# Designing a minibinder against MraZ

A binder at this site on MraZ, a transcriptional regulator from Chloroflexota, has to deal with several kinds of chemistry at once. The surface offers a strand whose backbone needs hydrogen-bonding partners, a tryptophan on a loop, and helices in which hydrophobic side chains lie among arginines. The problem is to cover the nonpolar parts without leaving polar groups stranded. All structures here are computed rather than measured, so every effect on binding is a prediction.

Target sequence: MRQGEWAVFTGEYRHTVDDKGRLAIPARFRAQLEGGAVLSRWIDGCLAIHTRAGWDALSAKVSSLALTDPAGRLFERAIFAGALEAELDRQGRVLVPAYLRTEMGIGAEALVIGVRDHGEIWAPDRWQAYRREMDDPARFADAIRGLGI

Starting binder: GEEEELKAEKEVEKLNKRVYSFIASVLSKKGKKLKDYILLQTPVEEDGELRLRVMFITYEGKKIFSIEITPKTEKEHLPKIEKSILDYLKKHQ

The predicted pose of the binder on its target:
């Protein structure tokens, strides 16, 4: 087994948000985000922080959706209308704008989680609520069996 | 700083491999194979401390154990992991 098989975007990291809205990104995520990062609304009431490559891939996939599909248009507007390019500062922090923090209920702390090809930023209480449903072993086992993995 | 964070992540990555091998060994001694179970190992950082969350469940959805472990607490926690696995196997033989 190769060393470094540990996926870059994994783990749950509880970090503080300073008074200007800056949030430290886990060190292991930072190299993937230095080529340009995009911050957007995301599924289930969180923010996503995308690599440039991941954002471009998402954009290509969304552009292939049928123009007459209302669900596709809703998704496109929800994700892209509020998206913004983000840069990490010298301390590896990203600025989360106040309007996004208010919308997502993010106060003085946030959870940054790795999700294989992107990061997500959650209010701690929202993450706790989501995890209670997700941590059901029966639901998790069913998902694994359904995916064949 | 960043260098210290990356060192801690590397040590937790090594711990991940040791825990995997340990669980596989415990199962093998009872004629079981790790591939017949679901093992999840997640790095979790809180208050500046990086830990490894280990959850071990069956494909039927039964949680055998869930524990957070670090390189410093490994010696203390591996016996708890072993006990949890053996207790489960005893009940379901």
């Amino acid at each position: 087994m190769r060393q470094g098989e540990w996926a870059v975007f994994t783990g749950e990291y509880r970090h503080t948000v300073d008074d200007k809205g800056r949030l430290a990104i886990p060190a292991r995520f930072r190299a993937q985000l230095e080529g340009g990062a995009v911050l957007s609304r995301w599924i289930d009431g969180c923010l996503a922080i995308h690599t440039r490559a991941g954002w471009d891939a998402l954009s290509a996939k969304v552009s292939s959706l049928a123009l007459t599909d209302p669900a596709g248009r809703l998704f496109e507007r929800a994700i892209f209308a509020g998206a913004l390019e983000a840069e990490l500062d010298r301390q590896g922090r990203v600025l989360v704008p106040a309007y996004l923090r208010t919308e997502m209920g993010i106060g003085a702390e946030a959870l940054v989680i790795g999700v294989r090809d992107h990061g997500e930023i959650w209010a701690p209480d929202r993450w706790q609520a989501y995890r209670r449903e997700m941590d059901d072993p029966a639901r998790f086992a069913d998902a694994i069996r359904g995916l064949g993995i | 700083g960043e260098e210290e964070e990356l060192k801690a992540e590397k040590e937790v990555e090594k711990l991940n491999k040791r825990v995997y091998s340990f669980i596989a060994s415990v199962l093998s001694k009872k004629g079981k194979k790790l591939k017949d179970y679901i093992l999840l190992q997640t790095p979790v950082e809180e208050d500046g401390e990086l830990r490894l969350r280990v959850m071990f469940i069956t494909y039927e959805g039964k949680k055998i154990f869930s524990i957070e472990i670090t390189p410093k607490t490994e010696k203390e926690h591996l016996p708890k992991i072993e006990k949890s696995i053996l207790d489960y196997l005893k009940k379901h033989q």

In the 93-residue starting binder, helix 1 lies against target W6, A27, R28 and R30, and strand 1 pairs with the target's backbone at E12 and R14. Both strand 1 and strand 2, with the loop after it, also meet the target's C-terminal region, from P137 to R145. Every replacement is made in the binder, and each design is built on and compared with the incumbent, the best so far.

## The loop beside the target's C-terminal helix

The first design is Y59R + I67L. Loop residue Y59 rests on target I144 and hydrogen-bonds through its backbone to R145, while I67, in strand 3, has no lasting target contact. Predicted affinity stands above that of the starting binder, and this design becomes the incumbent. R59 keeps the backbone bond and adds a hydrogen bond to the backbone of target I149. That bond may outweigh the packing lost at binder positions 38, 57 and 59, although an indirect contribution from L67 cannot be excluded.

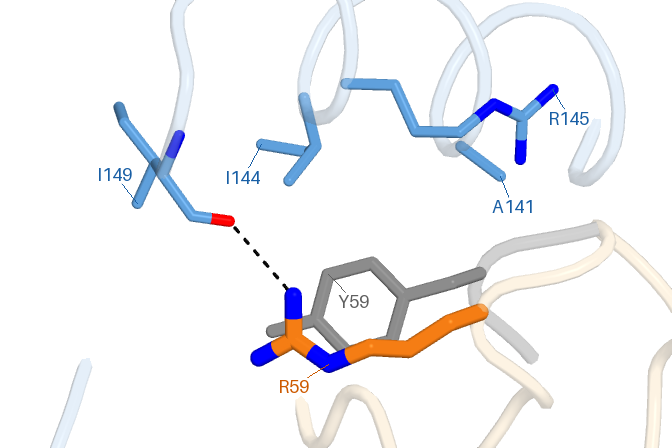
Y59R near target I144, R145 and I149, with the old side chain gray, the new one orange and target residues blue. Dashes in these pictures mark polar contacts in a single prediction; a bond that most other predictions lack is treated as absent in the text.

In E5D + Q41L + G61S, binder E5 lies on target A27 and forms a salt bridge with R30, Q41 has no steady contact, and G61 grazes P137, A138 and A141. The combination makes for a much worse predicted binder, with no reliable docking arrangement. Aspartate may be too short for the salt bridge, or serine may crowd a loop suited to glycine, but neither idea can be checked.

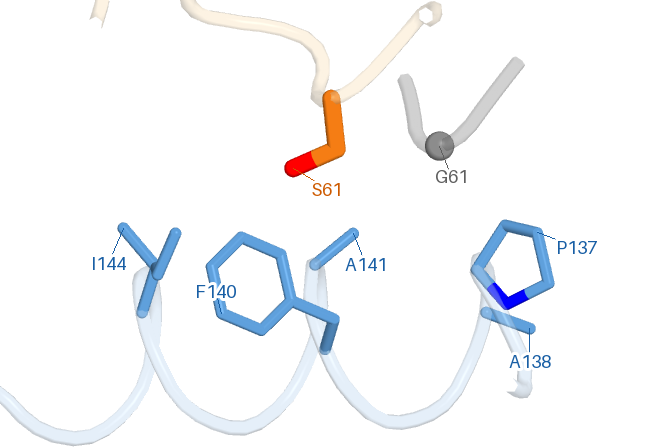
G61S beside target P137, A138 and A141.

Y20E + E46K + R59K alters the residues touching target Q3, R14 and the R145/I149 pair, respectively. With these replacements, predicted affinity falls. Positions 20 and 46 lose their contacts, K59 keeps only the backbone bond to R145, and binder E45 loses its hydrogen bond to target H15. Lysine may be repelled by R14 at position 46 and be a poor stand-in for arginine's guanidinium at 59.

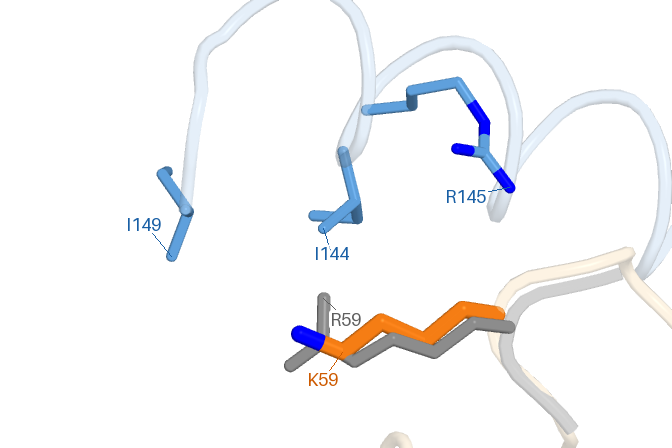
R59K near target I144, R145 and I149.

## Helix 1 and the pairing strand

E5G + L6K changes two helix residues that sit on target A27, with E5 also paired to R30. Modelled affinity stands below the incumbent's, and the binder's placement becomes uncertain. Glycine removes a carboxylate and tends to loosen helices, while lysine brings positive charge toward target R28 and R30. Either could be responsible.

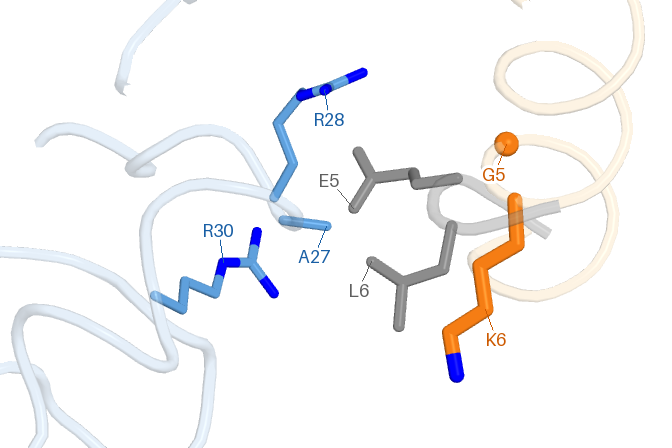
E5G and L6K opposite target A27, R28 and R30.

Next comes P43E + E46W + G61Y. Binder P43 nestles against target W6 and G11 and shares a backbone hydrogen bond with E12; E46 lies along R14, and G61 skims the C-terminal helix. The expected result is a much worse binder, which the model cannot place convincingly. Losing the compact proline ring is one plausible cause, but either bulky aromatic might also be hard to accommodate.

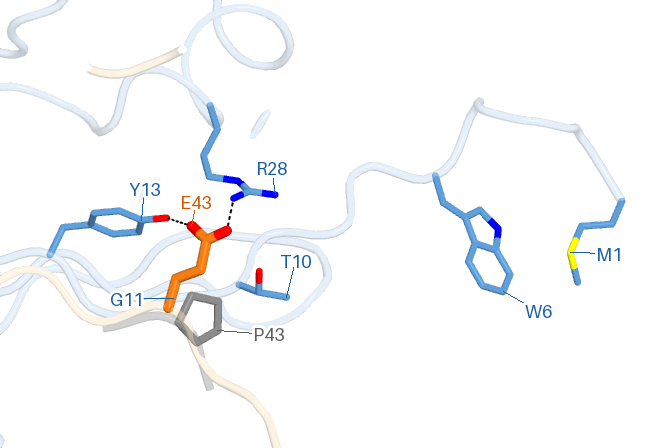
P43E near target W6, T10, G11 and Y13.

Q41F + P43N + L52F replaces the same proline, along with Q41, which has no steady contact, and L52, which brushes target W6. Computed affinity falls sharply, again without a trustworthy complex. Proline is a common factor in these two designs, although two added phenyl rings could also crowd the tryptophan.

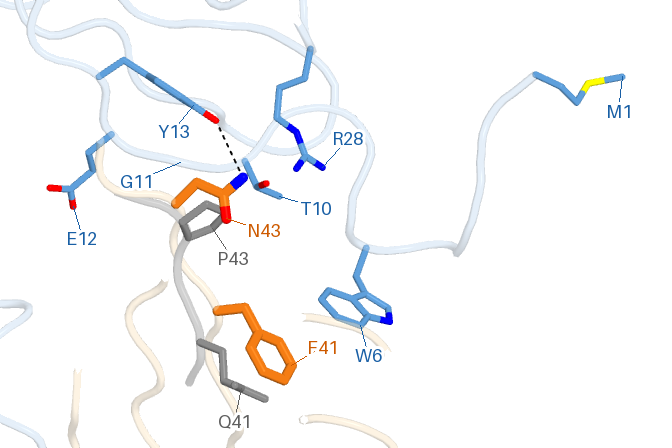
P43N and Q41F near target W6, G11 and E12.

In E9F + I69M + K90E, only E9 touches the target, hydrogen-bonding to Y13 and lying against Y13 and R28. I69 is in strand 3 and K90 in helix 2. Predicted affinity stands far above the incumbent's, and all three replacements are carried forward. F9 exchanges the Y13 contacts for packing on target W6 and still meets R28. Elsewhere, binder E5 gains a hydrogen bond to the backbone of A27, K17 reaches G4, and I38 returns to I144. A phenyl ring suits both an indole and the flat face of an arginine, so F9 is the likeliest contributor, though it is not tested alone.

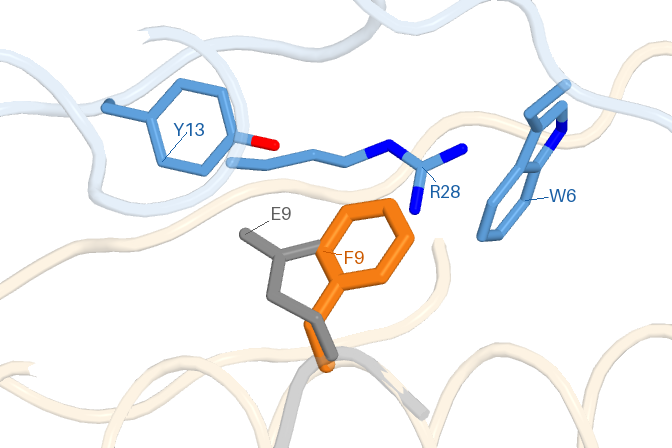
E9F among target W6, Y13 and R28.

## Around target W6, A27 and Q3

E13F + K63F puts rings where binder E13 meets target W6 and binder K63 meets P137. This makes for an essentially unchanged predicted binder, so the incumbent stays. F13 touches target E5 and W6, and F63 remains on P137, but the binder loses the K17 contact with G4 and the G61 backbone bond to A138. Gains and losses may simply cancel.

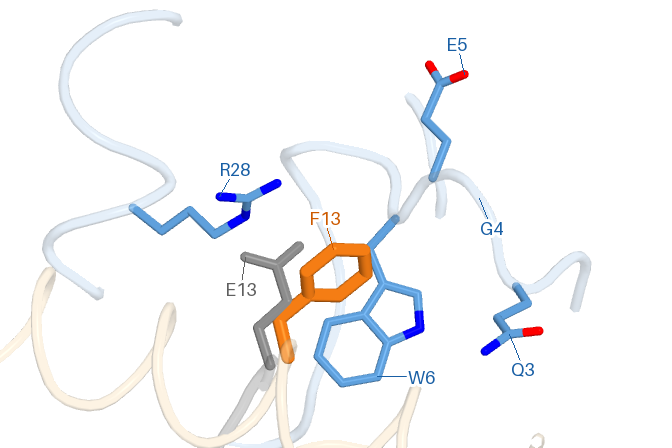
E13F beside target E5 and W6.

In E5F + L6A + E60W, binder E5 starts out engaged with target A27 and R30, L6 covers A27 and R28, and E60 only grazes A141 and R145. Modelled affinity falls. F5 lies against target Y13, A27 and R28 but forms neither the salt bridge nor the hydrogen bond. A6 loses contact, and W60 stays peripheral. The new ring apparently does not repay the lost polar bonds and leucine packing.

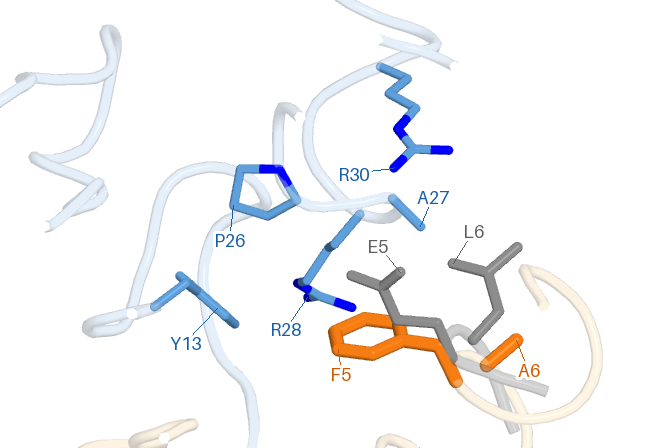
E5F and L6A near target Y13, A27, R28 and R30.

F9H + Q41Y changes the ring lying on target W6 and R28, and a glutamine whose backbone now hydrogen-bonds to W6. Expected affinity stands far below the incumbent's. H9 leaves the tryptophan and behaves like the original glutamate, bonding to Y13 and touching Y13 and R28. Y41 meets W6 without the backbone bond, and binder V44 loses target E12. This fits a preference for nonpolar cover of W6 from position 9, though Y41 may share the blame.

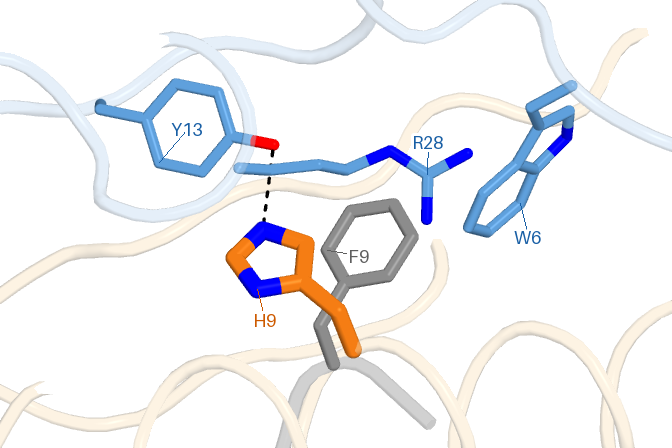
F9H among target W6, Y13 and R28.

S21E + D36N + F56L affects one target contact directly, the hydrogen bond from S21 to Q3. The predicted result is a binder about as good as the incumbent, which is retained. None of the new side chains holds a target contact. Binder E13 gains a bond to the backbone of W6 and I57 reaches F140, while K17 and V44 lose their contacts. The bond to Q3 seems dispensable.

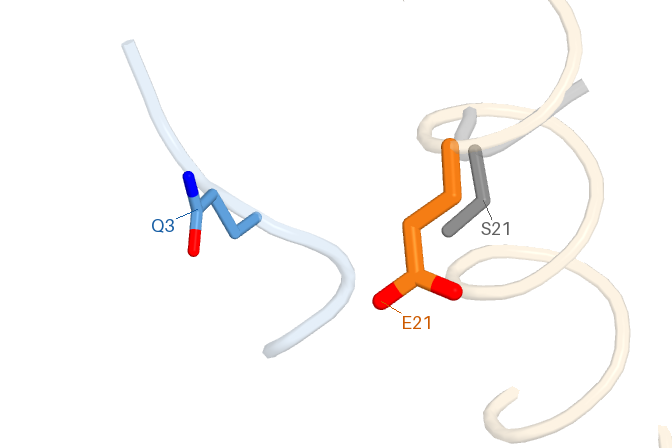
S21E beside target Q3.

E2Y + Y20S replaces E2, which forms a salt bridge with target R30, and Y20, which rests on Q3. Computed affinity stays about where it was, and the pair is not kept. Y2 lies across A27 and R30, S20 makes no lasting contact, and binder E13 again bonds to the W6 backbone. Either these outlying contacts matter little or the new ones compensate.

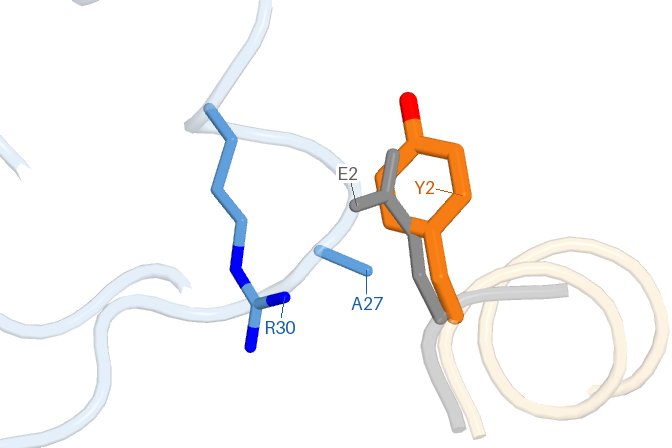
E2Y near target A27 and R30.

In F9Y + L39A + Q41I, F9 sits on target W6 and R28, L39 has no steady contact, and the Q41 backbone bonds to W6. Predicted affinity stands below the incumbent's. Y9 and I41 preserve those interactions, and binder Y20 gains target G4, so the contacts do not explain the decline. Burying a hydroxyl or weakening the binder's own packing at position 39 are possibilities.

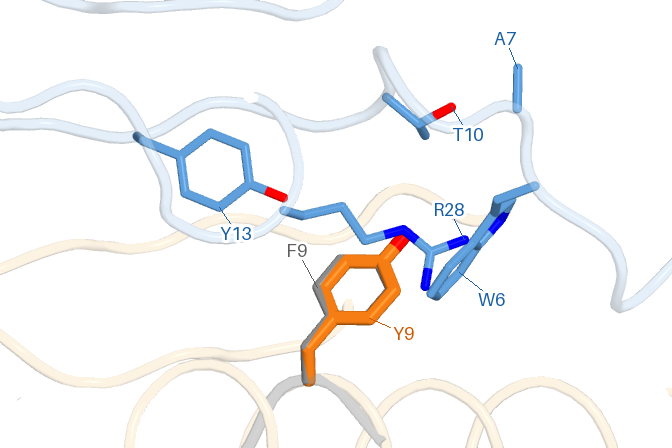
F9Y near target W6, T10, Y13 and R28.

## The strands and their neighbors across the interface

E49V + I57N + K63L changes two residues that lie on target P137, I57 and K63, and one without a steady contact, E49. This makes for a better predicted binder and a new incumbent. N57 stays on P137, L63 only brushes it, and V49 remains out of contact, while binder E13 gains the bond to the W6 backbone. That bond also appears in designs with no overall gain, so it is a weak explanation. Valine's preference for strands might help, but the cause is unresolved.

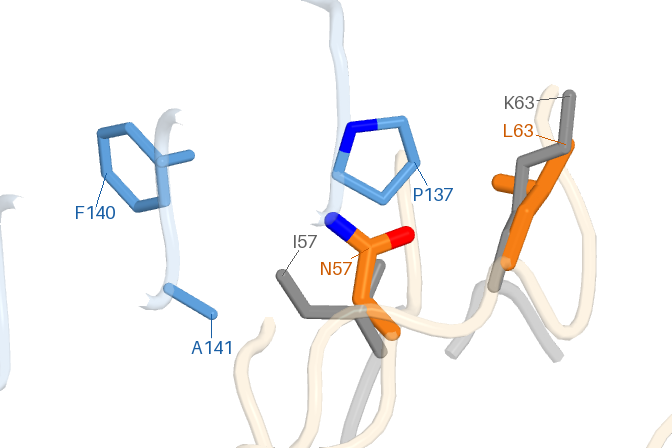
I57N and K63L near target P137, F140 and A141.

In E13R + V44Y, binder V44 touches target E12. Binder E13 lies on target W6 and bonds to its backbone, but is also near the like charge of target E5. With this pair, modelled affinity falls. Y44 still touches E12, and R13 stays on W6 but loses the hydrogen bond and approaches target R28. Reversing the charge appears to trade one repulsion for another.

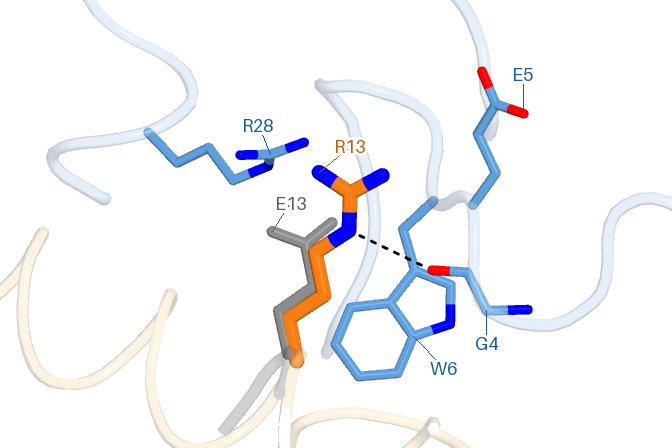
E13R among target E5, W6 and R28.

F9A + E13Q + P43S alters three residues around target W6, with F9 also touching R28 and P43 meeting T10, G11 and the E12 backbone. Expected affinity stands far below the incumbent's, and no dependable binding mode emerges. Removing both rings probably strips away much of the tryptophan's cover.

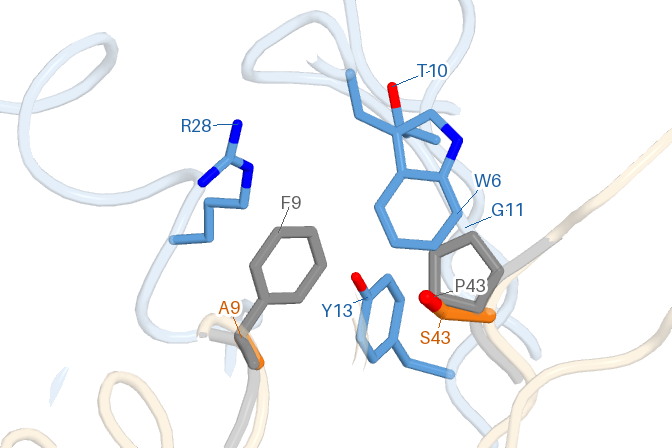
P43S and F9A near target W6, G11 and R28, with the variant laid onto the earlier design's pose.

In Y20L + S21T + R59D, Y20 rests on target Q3, S21 now has no steady contact, and R59 bonds to R145 and I149. The prediction is a much worse binder whose position on the target is in doubt. Since serine is tolerated at position 20, suspicion falls on D59, whose short, acidic side chain cannot donate arginine's hydrogen bond to a backbone carbonyl.

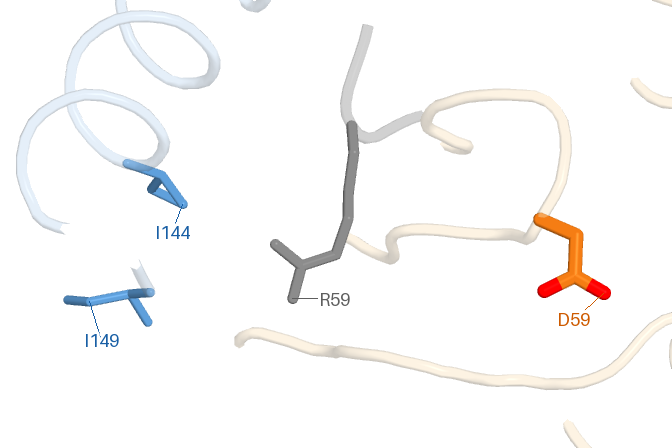
R59D near target I144 and I149, with the variant laid onto the earlier design's pose.

## What the MraZ surface asks of a binder

The best design overall carries E9F, E49V, I57N, Y59R, K63L, I67L, I69M and K90E. It is predicted to bind far better than the starting binder, with a confidently modelled interface.

Final binder: GEEEELKAFKEVEKLNKRVYSFIASVLSKKGKKLKDYILLQTPVEEDGVLRLRVMFNTREGKLIFSLEMTPKTEKEHLPKIEKSILDYLEKHQ

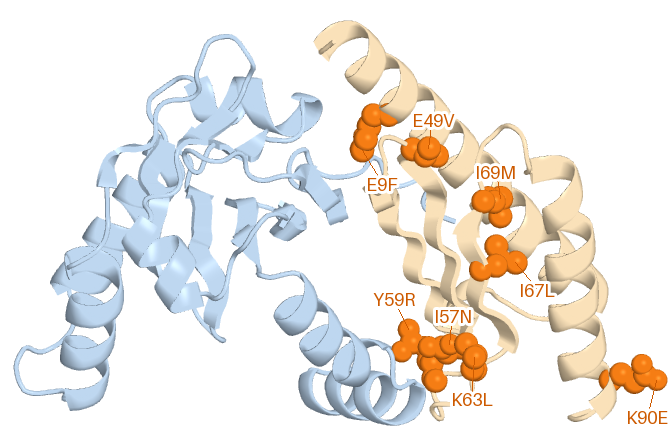
The whole final complex, with the target pale blue, the binder pale orange and side chains that differ from the start shown as orange spheres.

Because the replacements always come in groups, preferences at single positions are inferences. The predictions favor enclosing target W6, with phenylalanine at binder position 9 and proline at 43, supported by V12, E13, N16 and L52. They favor keeping the backbone pairing of binder P43 and E45 with target E12 and R14, alongside the salt bridge from binder R53 to target E12.

Near target A27, R28 and R30, the favored arrangement is glutamate at binder position 5 and leucine at 6. At the target's C-terminal end, binder I38 and L40 supply hydrophobic cover for F140, arginine at 59 reaches the I149 backbone, and glycine at 61 bonds to the backbone of A138. Binder positions 2, 20, 21 and 63 appear more permissive.

The predictions argue against replacing P43 or G61, making position 9 small or more polar, or putting an acid at 59. They also disfavor positive charges at binder positions 6, 13 and 46, which face target arginines. Extra aromatic bulk brings no general benefit, and the one ring carried forward is the one that meets both target W6 and R28.